Student: The target is a DUF1993 domain-containing protein from Erythrobacteraceae.

Target sequence: MSFSLYEAIVPTMIQILQAGQGWIASAKSCGIAEEELAQTRLIEDMLPFSYQARSMITHSVGAIEGARKGSFSPDLEEAPTDLETMRLALGAAENTMRALSKGEVDSFIDGEMHFTFPAREIDIPFATEDFLLSFSQPNFFFHATTAYGILRMKGVKLGKTAFMGQLRTTLS

Starting minibinder: MSSEDLASEQEFEWLQQAYLIAKSQLERNAEAGAGDSESSKKLRELIAKLRSLMEALQKKNPNFRIVYE

Predicted complex (target, then binder):
């Protein structure tokens, strides 16, 4: 197989899920009022920090679960507002992504899955790799960047290197 | 904002995602010469339904913003 879907999405999602745990640890150590942060928005018509951070899990682990069962549906549950709970959830998502096999993820190529919203009878088909590459991955980074941006706006001391996390260099 | 308002706002966001998906595919169909296909007809029906659903939510919650075409 000349293309690996696993290599295209999984290592970088792990990288950013791990980085996000660090952003939250920084927010905790500067003593931000957590309930206030959870409800903080970058702009009025964008959902708040709690939703943005939880959406990193939705569009990583949730996307893989959708690929496995052939269906991805919106998560309308309220996101955790407690920073430690969110940090642990990102850690669990990182561990889940690290446990994925290259063989399984690459097997999604040429599969079909559906974006569904059953309460509204919405059903949109995708090739599985196109769902993961064109819907899941852009959403993952959008929400990660928005969550990071809200933390910066609130004064959490984070630089670009905190966002990027651990780069995969060939240096030794 | 109440839990019910936040859940409603999450639904609105997901309807906008579905709208984006359907509209993008319809445009690709047209560019490929398949604008009269059965697939394109179904996409136009879905777009109309999604627009109606988003507008209904916006009536109840005027702060919701419908994505411009």
């Amino acid at each position: 197989m000349s293309f690996s879907l696993y290599e295209a999405i999984v290592p970088t999602m792990i990288q950013i899920l791990q980085a996000g745990q660090g952003w939250i640890a920084s927010a905790k150590s500067c003593g931000i009022a957590e309930e206030e942060l959870a409800q903080t928005r970058l702009i009025e018509d964008m959902l708040p920090f709690s939703y943005q951070a939880r959406s990193m899990i939705t569009h990583s682990v949730g996307a893989i679960e959708g690929a496995r069962k052939g269906s991805f549906s919106p998560d309308l549950e309220e996101a955790p507002t407690d920073l430690e709970t969110m940090r642990l959830a990102l850690g669990a998502a990182e561990n889940t992504m690290r446990a994925l096999s290259k063989g399984e993820v690459d097997s999604f190529i040429d599969g079909e899955m559906h974006f569904t919203f059953p309460a509204r009878e919405i059903d949109i088909p995708f090739a599985t790799e196109d769902f993961l590459l064109s819907f899941s991955q852009p959403n993952f980074f959008f929400h990660a960047t928005t969550a990071y941006g809200i933390l910066r706006m609130k004064g959490v001391k984070l630089g670009k290197t905190a966002f990027m996390g651990q780069l995969r260099t060939t240096l030794s | 904002m109440s839990s019910e308002d936040l859940a409603s706002e999450q639904e609105f966001e997901w309807l906008q995602q579905a709208y984006l998906i359907a509209k993008s595919q319809l445009e690709r169909n047209a560019e490929a010469g398949a604008g009269d296909s059965e697939s394109s007809k179904k996409l136009r029906e879905l777009i109309a339904k999604l627009r109606s659903l988003m507008e209904a939510l916006q009536k109840k919650n005027p702060n919701f913003r419908i994505v411009y075409e």

Tutor: All the structures and binding outcomes we discuss are computed, and none is measured.

Student: The first candidate is W14M+R65H. Binder Trp14, on helix 1, nestles against the target's Thr58, His59, Phe72, Pro74, Phe115 and Phe135, while loop residue Arg65 forms a salt bridge with target Asp45. How does it fare?

Tutor: It underperforms the starting design in silico, so the start remains the parent, our running best. Met14 reaches only target Pro74 and Phe117, and His65 touches Asp45 without a salt bridge. A slim methionine probably cannot fill the space of an indole ring, though either replacement could be responsible.

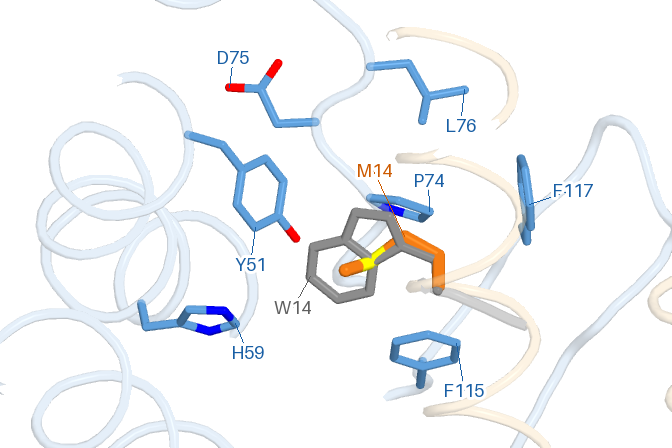
W14M, with the old side chain in gray, the new one in orange and target residues, including His59, Pro74 and Phe117, in blue. Throughout, dashed lines are the polar contacts of just the one model drawn; the description keeps to bonds found in a majority of the models.

Student: What about L53Q? Binder Leu53, on helix 2, rests against target Arg120.

Tutor: That is a predicted gain, and it becomes the parent. Gln53 keeps the contact and adds a hydrogen bond to Arg120's backbone, which leucine's side chain cannot make. Binder Leu15 and Ala18 also gain contacts with target Arg120 and Ile122, so the amide may help seat this edge of the interface.

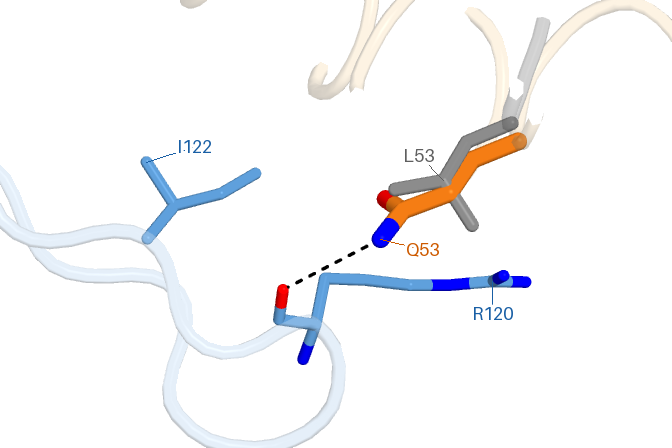
L53Q beside target Arg120 and Ile122.

Student: Next is Q10M+W14E. Gln10, on binder helix 1, touches target Leu47, Tyr51 and Leu76 and hydrogen-bonds to Arg54 and the Glu77 backbone. Trp14 occupies its largely aromatic pocket.

Tutor: The pair is predicted to bind worse and is dropped. Met10 keeps the nonpolar contacts but loses the hydrogen bonds. Glu14 bonds to target Tyr51 and touches Pro74 and Phe117, abandoning most of the pocket. A charge replacing a large ring is the likely cost, although neither change is isolated.

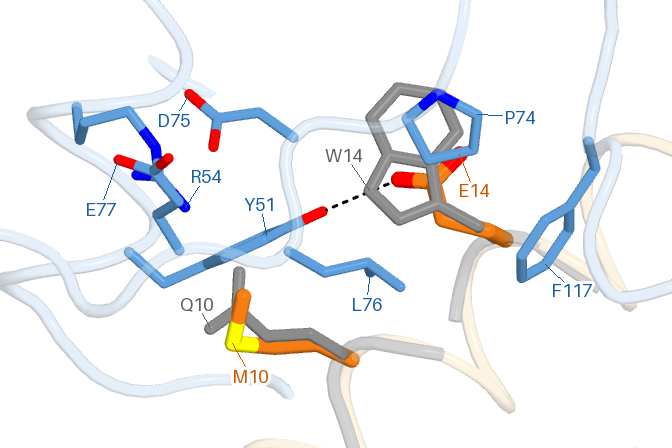
Q10M+W14E with target Tyr51, Arg54, Pro74, Leu76 and Phe117.

Student: And E9I+L15V, both on binder helix 1? Glu9 pairs with target Arg41 and touches Leu47, while Leu15 leans on target Phe117 and Arg120.

Tutor: This scores below the parent, which stays. Ile9 meets target Met46 and Leu47 but cannot form the salt bridge, and the shorter Val15 only grazes its partners. Lost charge pairing, lost reach or both could explain it.

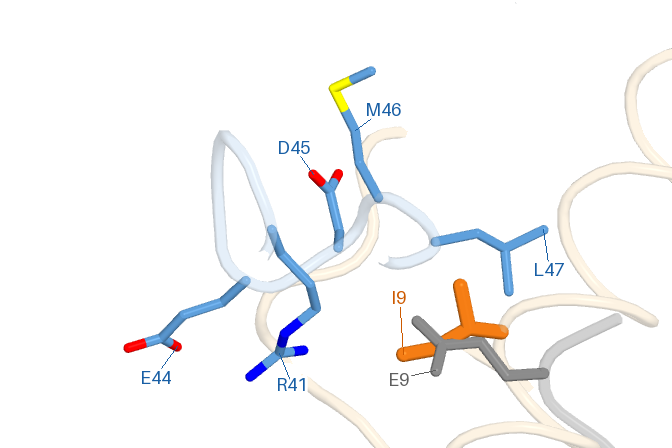
E9I near target Arg41, Met46 and Leu47.

Student: What does A18F do? Binder Ala18, on helix 1, sits against target Phe115 and Ile122.

Tutor: It is predicted to diminish binding and is not kept. Phe18 reaches target Phe115, Ile124, Phe126 and Phe135, but binder Ile21 loses Phe126 and Trp14 loses Phe117. The ring seems to crowd a hydrophobic patch that its neighbours already cover.

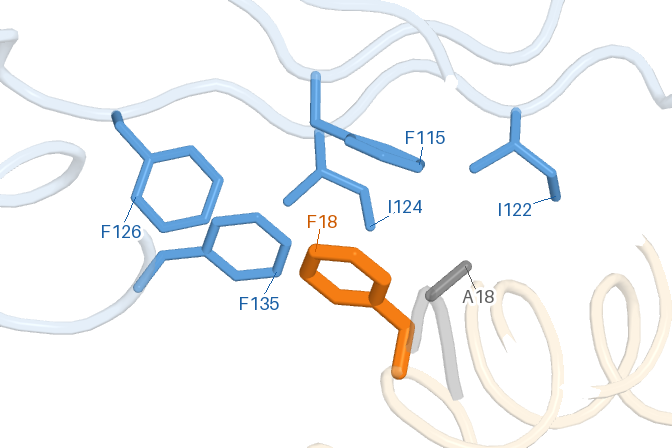
A18F among target Phe115, Ile122, Ile124, Phe126 and Phe135.

Student: Now M1F+E9Q+I21L. The binder's terminal Met1 brushes target Arg41, Glu9 pairs with that arginine, and Ile21, on helix 1, lies against target Phe115, Ile124, Phe126 and Phe135.

Tutor: A predicted loss, so the parent stands. Phe1 rests on Arg41, Leu21 keeps the same partners, and Gln9 trades the salt bridge for hydrogen bonds to Arg41 and the target's Asp45 backbone. Binder Gln53 also loses its backbone bond. Neutralizing position 9 may matter, but the causes cannot be separated.

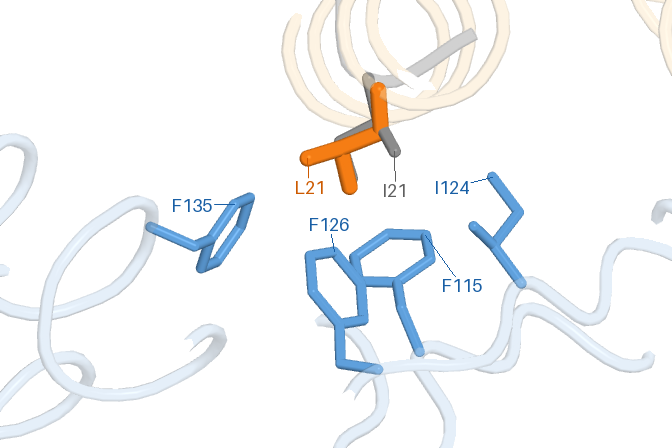
I21L against target Phe115, Ile124, Phe126 and Phe135.

Student: How about S3P+L6R+A7R, early in binder helix 1? Ser3 skims target Glu78, Leu6 touches target Pro48, and Ala7 has no consistent partner.

Tutor: This candidate outperforms the parent in silico, and all three replacements carry forward. Arg6 forms a salt bridge with Glu78, Arg7 lies along target Leu76, and Pro3 remains peripheral. Long, positive side chains plausibly suit this acidic target loop, though the gain belongs to the set.

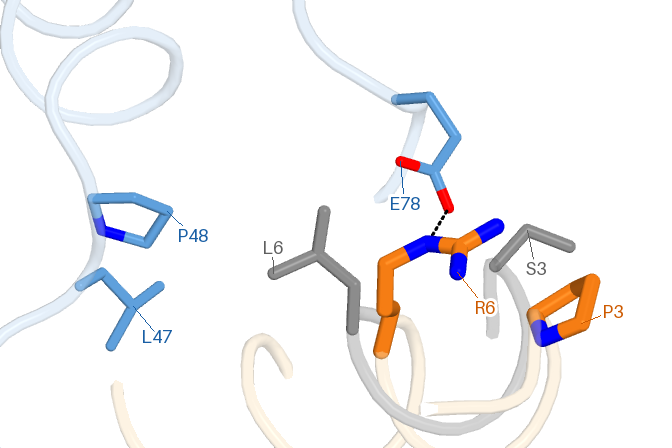
S3P and L6R near target Leu47, Pro48 and Glu78.

Student: Then P3I+R65F? Binder Pro3 hardly meets target Glu78, and Arg65 pairs with target Asp45.

Tutor: It is predicted to bind worse and is set aside. Ile3 is just as peripheral, while Phe65 touches Asp45 without complementing its charge. The missing salt bridge is the likelier cause, consistent with the earlier candidate containing R65H.

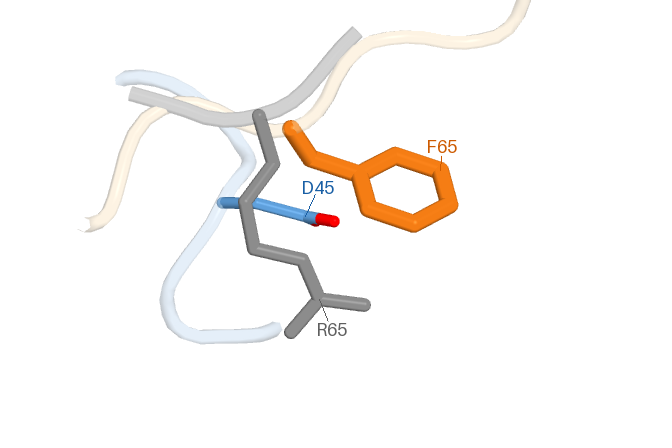
R65F beside target Asp45.

Student: What happens with L57I? Leu57, on binder helix 2, only grazes target Arg120.

Tutor: Predicted binding is about the same, and the parent keeps leucine. Ile57 makes the same glancing contact, so the target probably senses little of the altered branching.

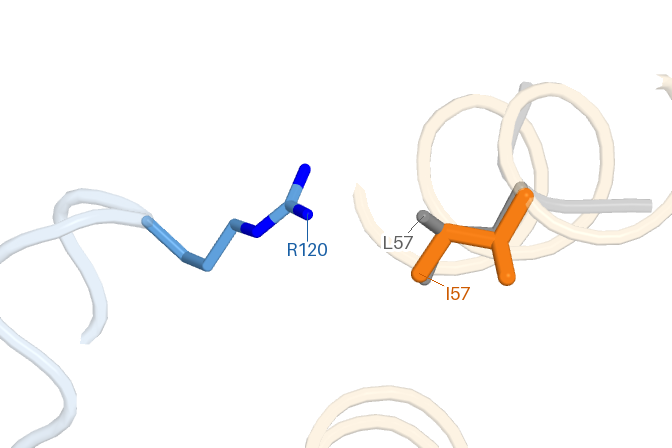
L57I near target Arg120.

Student: Consider E13R+A18G+L57I. On the binder, Glu13 in helix 1 touches target Leu47, Ala18 touches Ile122, and Leu57 skims Arg120.

Tutor: The combination underperforms in silico and is discarded. Arg13 keeps Leu47 and bonds to the target's Asp45 backbone, but Gly18 makes only faint contacts, and binder Trp14 loses target Thr58, His59 and Phe135. Since L57I alone changes little, suspicion falls on the other two. Glycine may loosen the helix and unsettle the tryptophan.

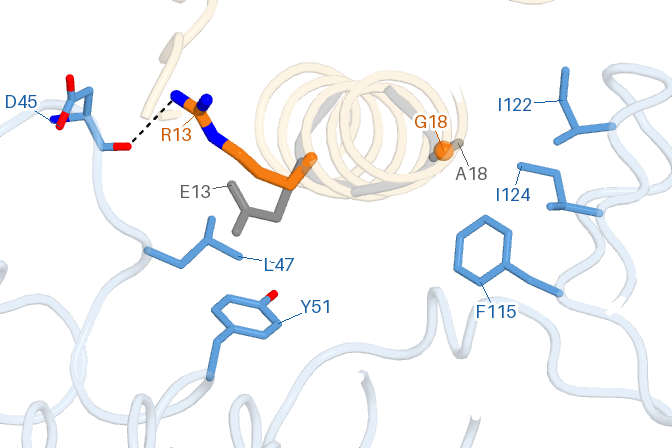
E13R and A18G with target Asp45, Leu47, Phe115, Ile122 and Ile124.

Student: And Q10M+L50I? Binder Gln10 now touches target Tyr51 and Leu76 and hydrogen-bonds to Arg54 and the Leu76 backbone. Leu50, on binder helix 2, contacts target Ile122.

Tutor: Together they are predicted to boost binding, giving a new parent. Met10 stays against Tyr51 and Leu76 without the hydrogen bonds, and Ile50 keeps Ile122. Methionine may suit those nonpolar surfaces while avoiding the cost of burying an amide. That would point to W14E as the trouble in the earlier Q10M pairing.

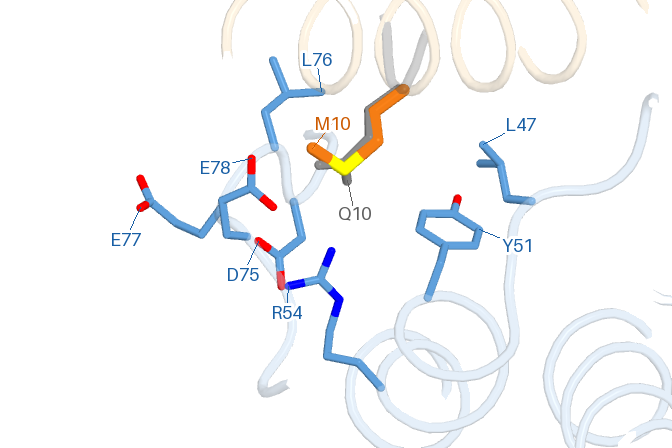
Q10M among target Tyr51, Arg54 and Leu76.

Student: What if I50A shortens the binder isoleucine that touches target Ile122?

Tutor: It scores about level with the parent, which retains Ile50. Ala50 has no lasting target contact, but binder Leu46 picks up Ile122, perhaps compensating. Bulk here appears dispensable, which hints that Met10 supplies the previous gain.

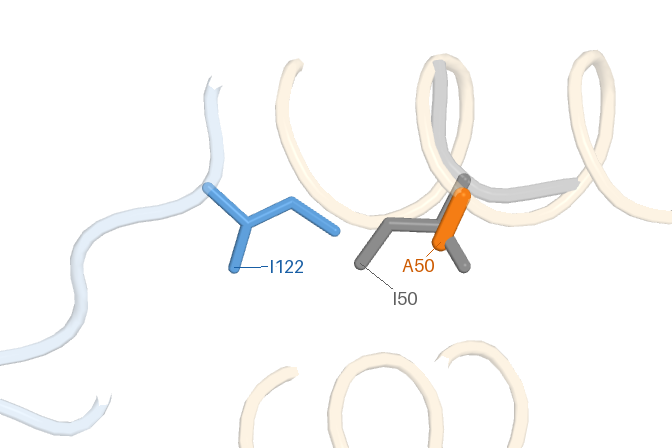
I50A beside target Ile122.

Student: Next comes E9Y+E11Y+Q53D. Binder Glu9 pairs with target Arg41. Glu11, on helix 1, pairs with target Arg120 and touches Leu76 and Phe117. Gln53 bonds to Arg120's backbone.

Tutor: The result is a predicted loss, leaving the parent in place. Tyr9 lies against target Asp45 and Leu47, and Tyr11 keeps its neighbours and hydrogen-bonds to Arg120, but both original salt bridges disappear. Asp53 makes its own with Arg120 while giving up the backbone bond, and binder Lys49 loses its bond to target Glu121's backbone. The new charge pair apparently cannot offset all this.

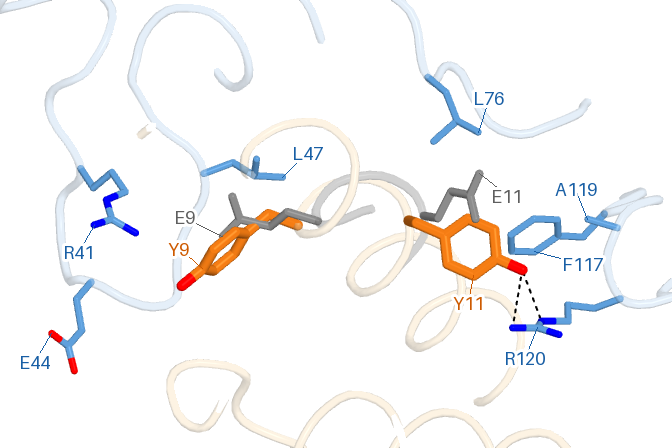
E9Y and E11Y with target Arg41, Leu47, Leu76, Phe117 and Arg120.

Student: How does R7L do? Binder Arg7 lies along target Leu76.

Tutor: There is no clear predicted change, so Arg7 stays. Leu7 touches the same target leucine, suggesting that this position uses arginine's hydrocarbon stem more than its charge.

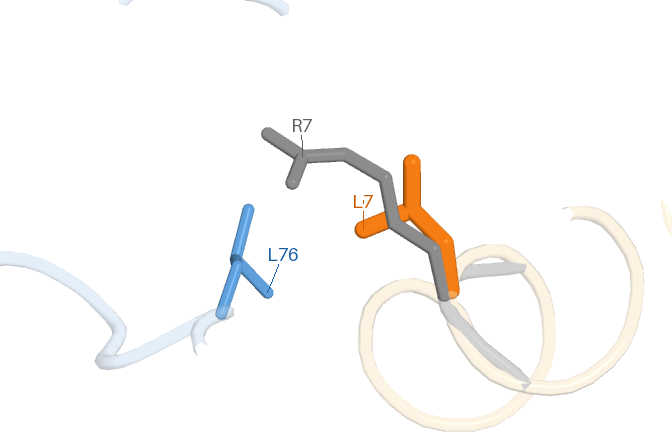
R7L against target Leu76.

Student: What about W14M+K49N+V67Y? Binder Trp14 fills its pocket, Lys49 on helix 2 bonds to the backbone of target Glu121, and loop residue Val67 touches target Asp45.

Tutor: This scores far below the parent and goes no further. Asn49 and Tyr67 hydrogen-bond to Glu121 and Asp45 respectively, but Met14 again holds only target Pro74 and Phe117. Binder Leu15 and Ala18 also lose Phe117 and Phe115. Every candidate lacking Trp14 fares worse in the predictions, so the vacated pocket is the leading suspect, though that replacement never appears alone.

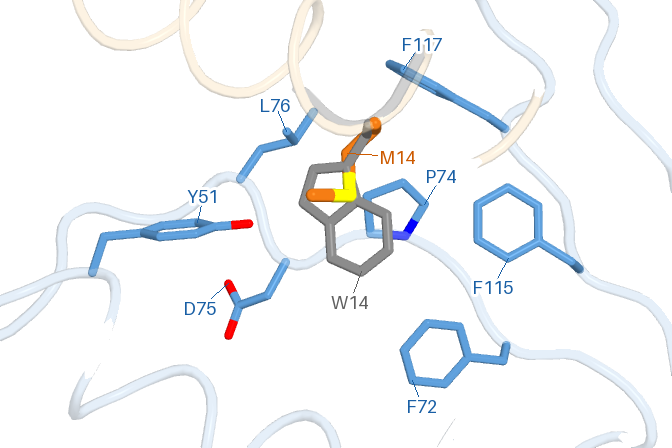
W14M among target Phe72, Pro74, Phe115 and Phe117.

Student: And P3K, where binder Pro3 just brushes target Glu78?

Tutor: Predicted binding is essentially unchanged, and proline stays. Lys3 also only brushes Glu78, forming no salt bridge. An opposite charge nearby seems to offer little unless the side chains actually pair.

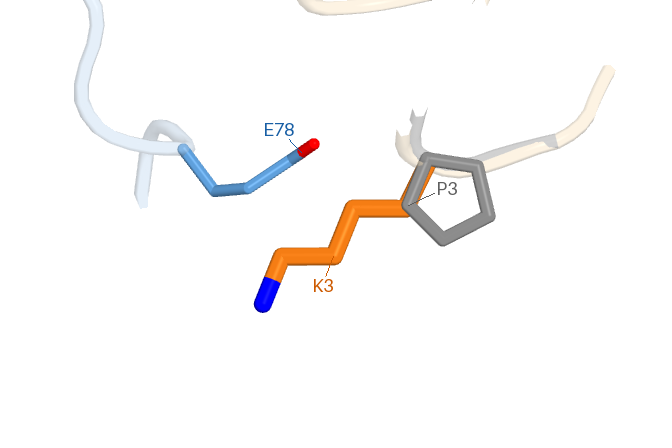
P3K near target Glu78.

Student: What does P3L do to that same faint contact?

Tutor: It comes out about even in silico and is not adopted. Leu3 rests more fully on target Glu78 without apparent benefit, so this position looks tolerant.

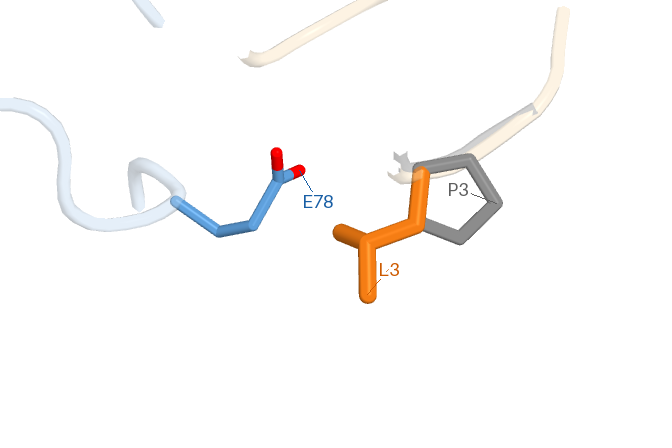
P3L beside target Glu78.

Student: Which design is best overall?

Tutor: The parent carrying S3P+L6R+A7R+Q10M+L50I+L53Q. It is predicted to bind far better than the start, with a confidently modelled interface.

Its sequence is: MSPEDRRSEMEFEWLQQAYLIAKSQLERNAEAGAGDSESSKKLRELIAKIRSQMEALQKKNPNFRIVYE

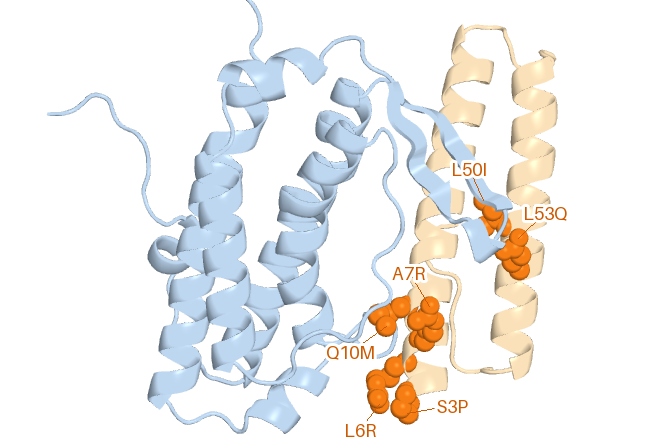
The final complex, with the target in pale blue, the binder in pale orange and side chains that differ from the start as orange spheres.

Student: So what does this target want from a binder?

Tutor: The predictions favor a hydrophobic core supplied by binder helix 1. Trp14 provides a large ring for the pocket lined by target Thr58, His59, Phe72, Pro74, Phe115, Phe117 and Phe135. Around it, binder Met10 covers target Tyr51 and Leu76, Leu15 reaches Phe117, and Ile21 meets Phe115, Ile124, Phe126 and Phe135. Between them, position 18 suits a small alanine.

At the rim, they favor matched charges: binder Glu9 and Glu11 for target Arg41 and Arg120, and binder Arg6 and Arg65 for target Glu78 and Asp45. From helix 2, Gln53 and Lys49 hydrogen-bond to the target backbone at Arg120 and Glu121. Of these polar contacts, only Gln53's benefit is shown by a lone replacement. Binder positions 3, 7, 50 and 57 tolerate the alternatives tried singly.

The predictions argue against shrinking or charging position 14, putting a bulky ring or probably glycine at 18, and trading the rim's salt bridges for uncharged contacts.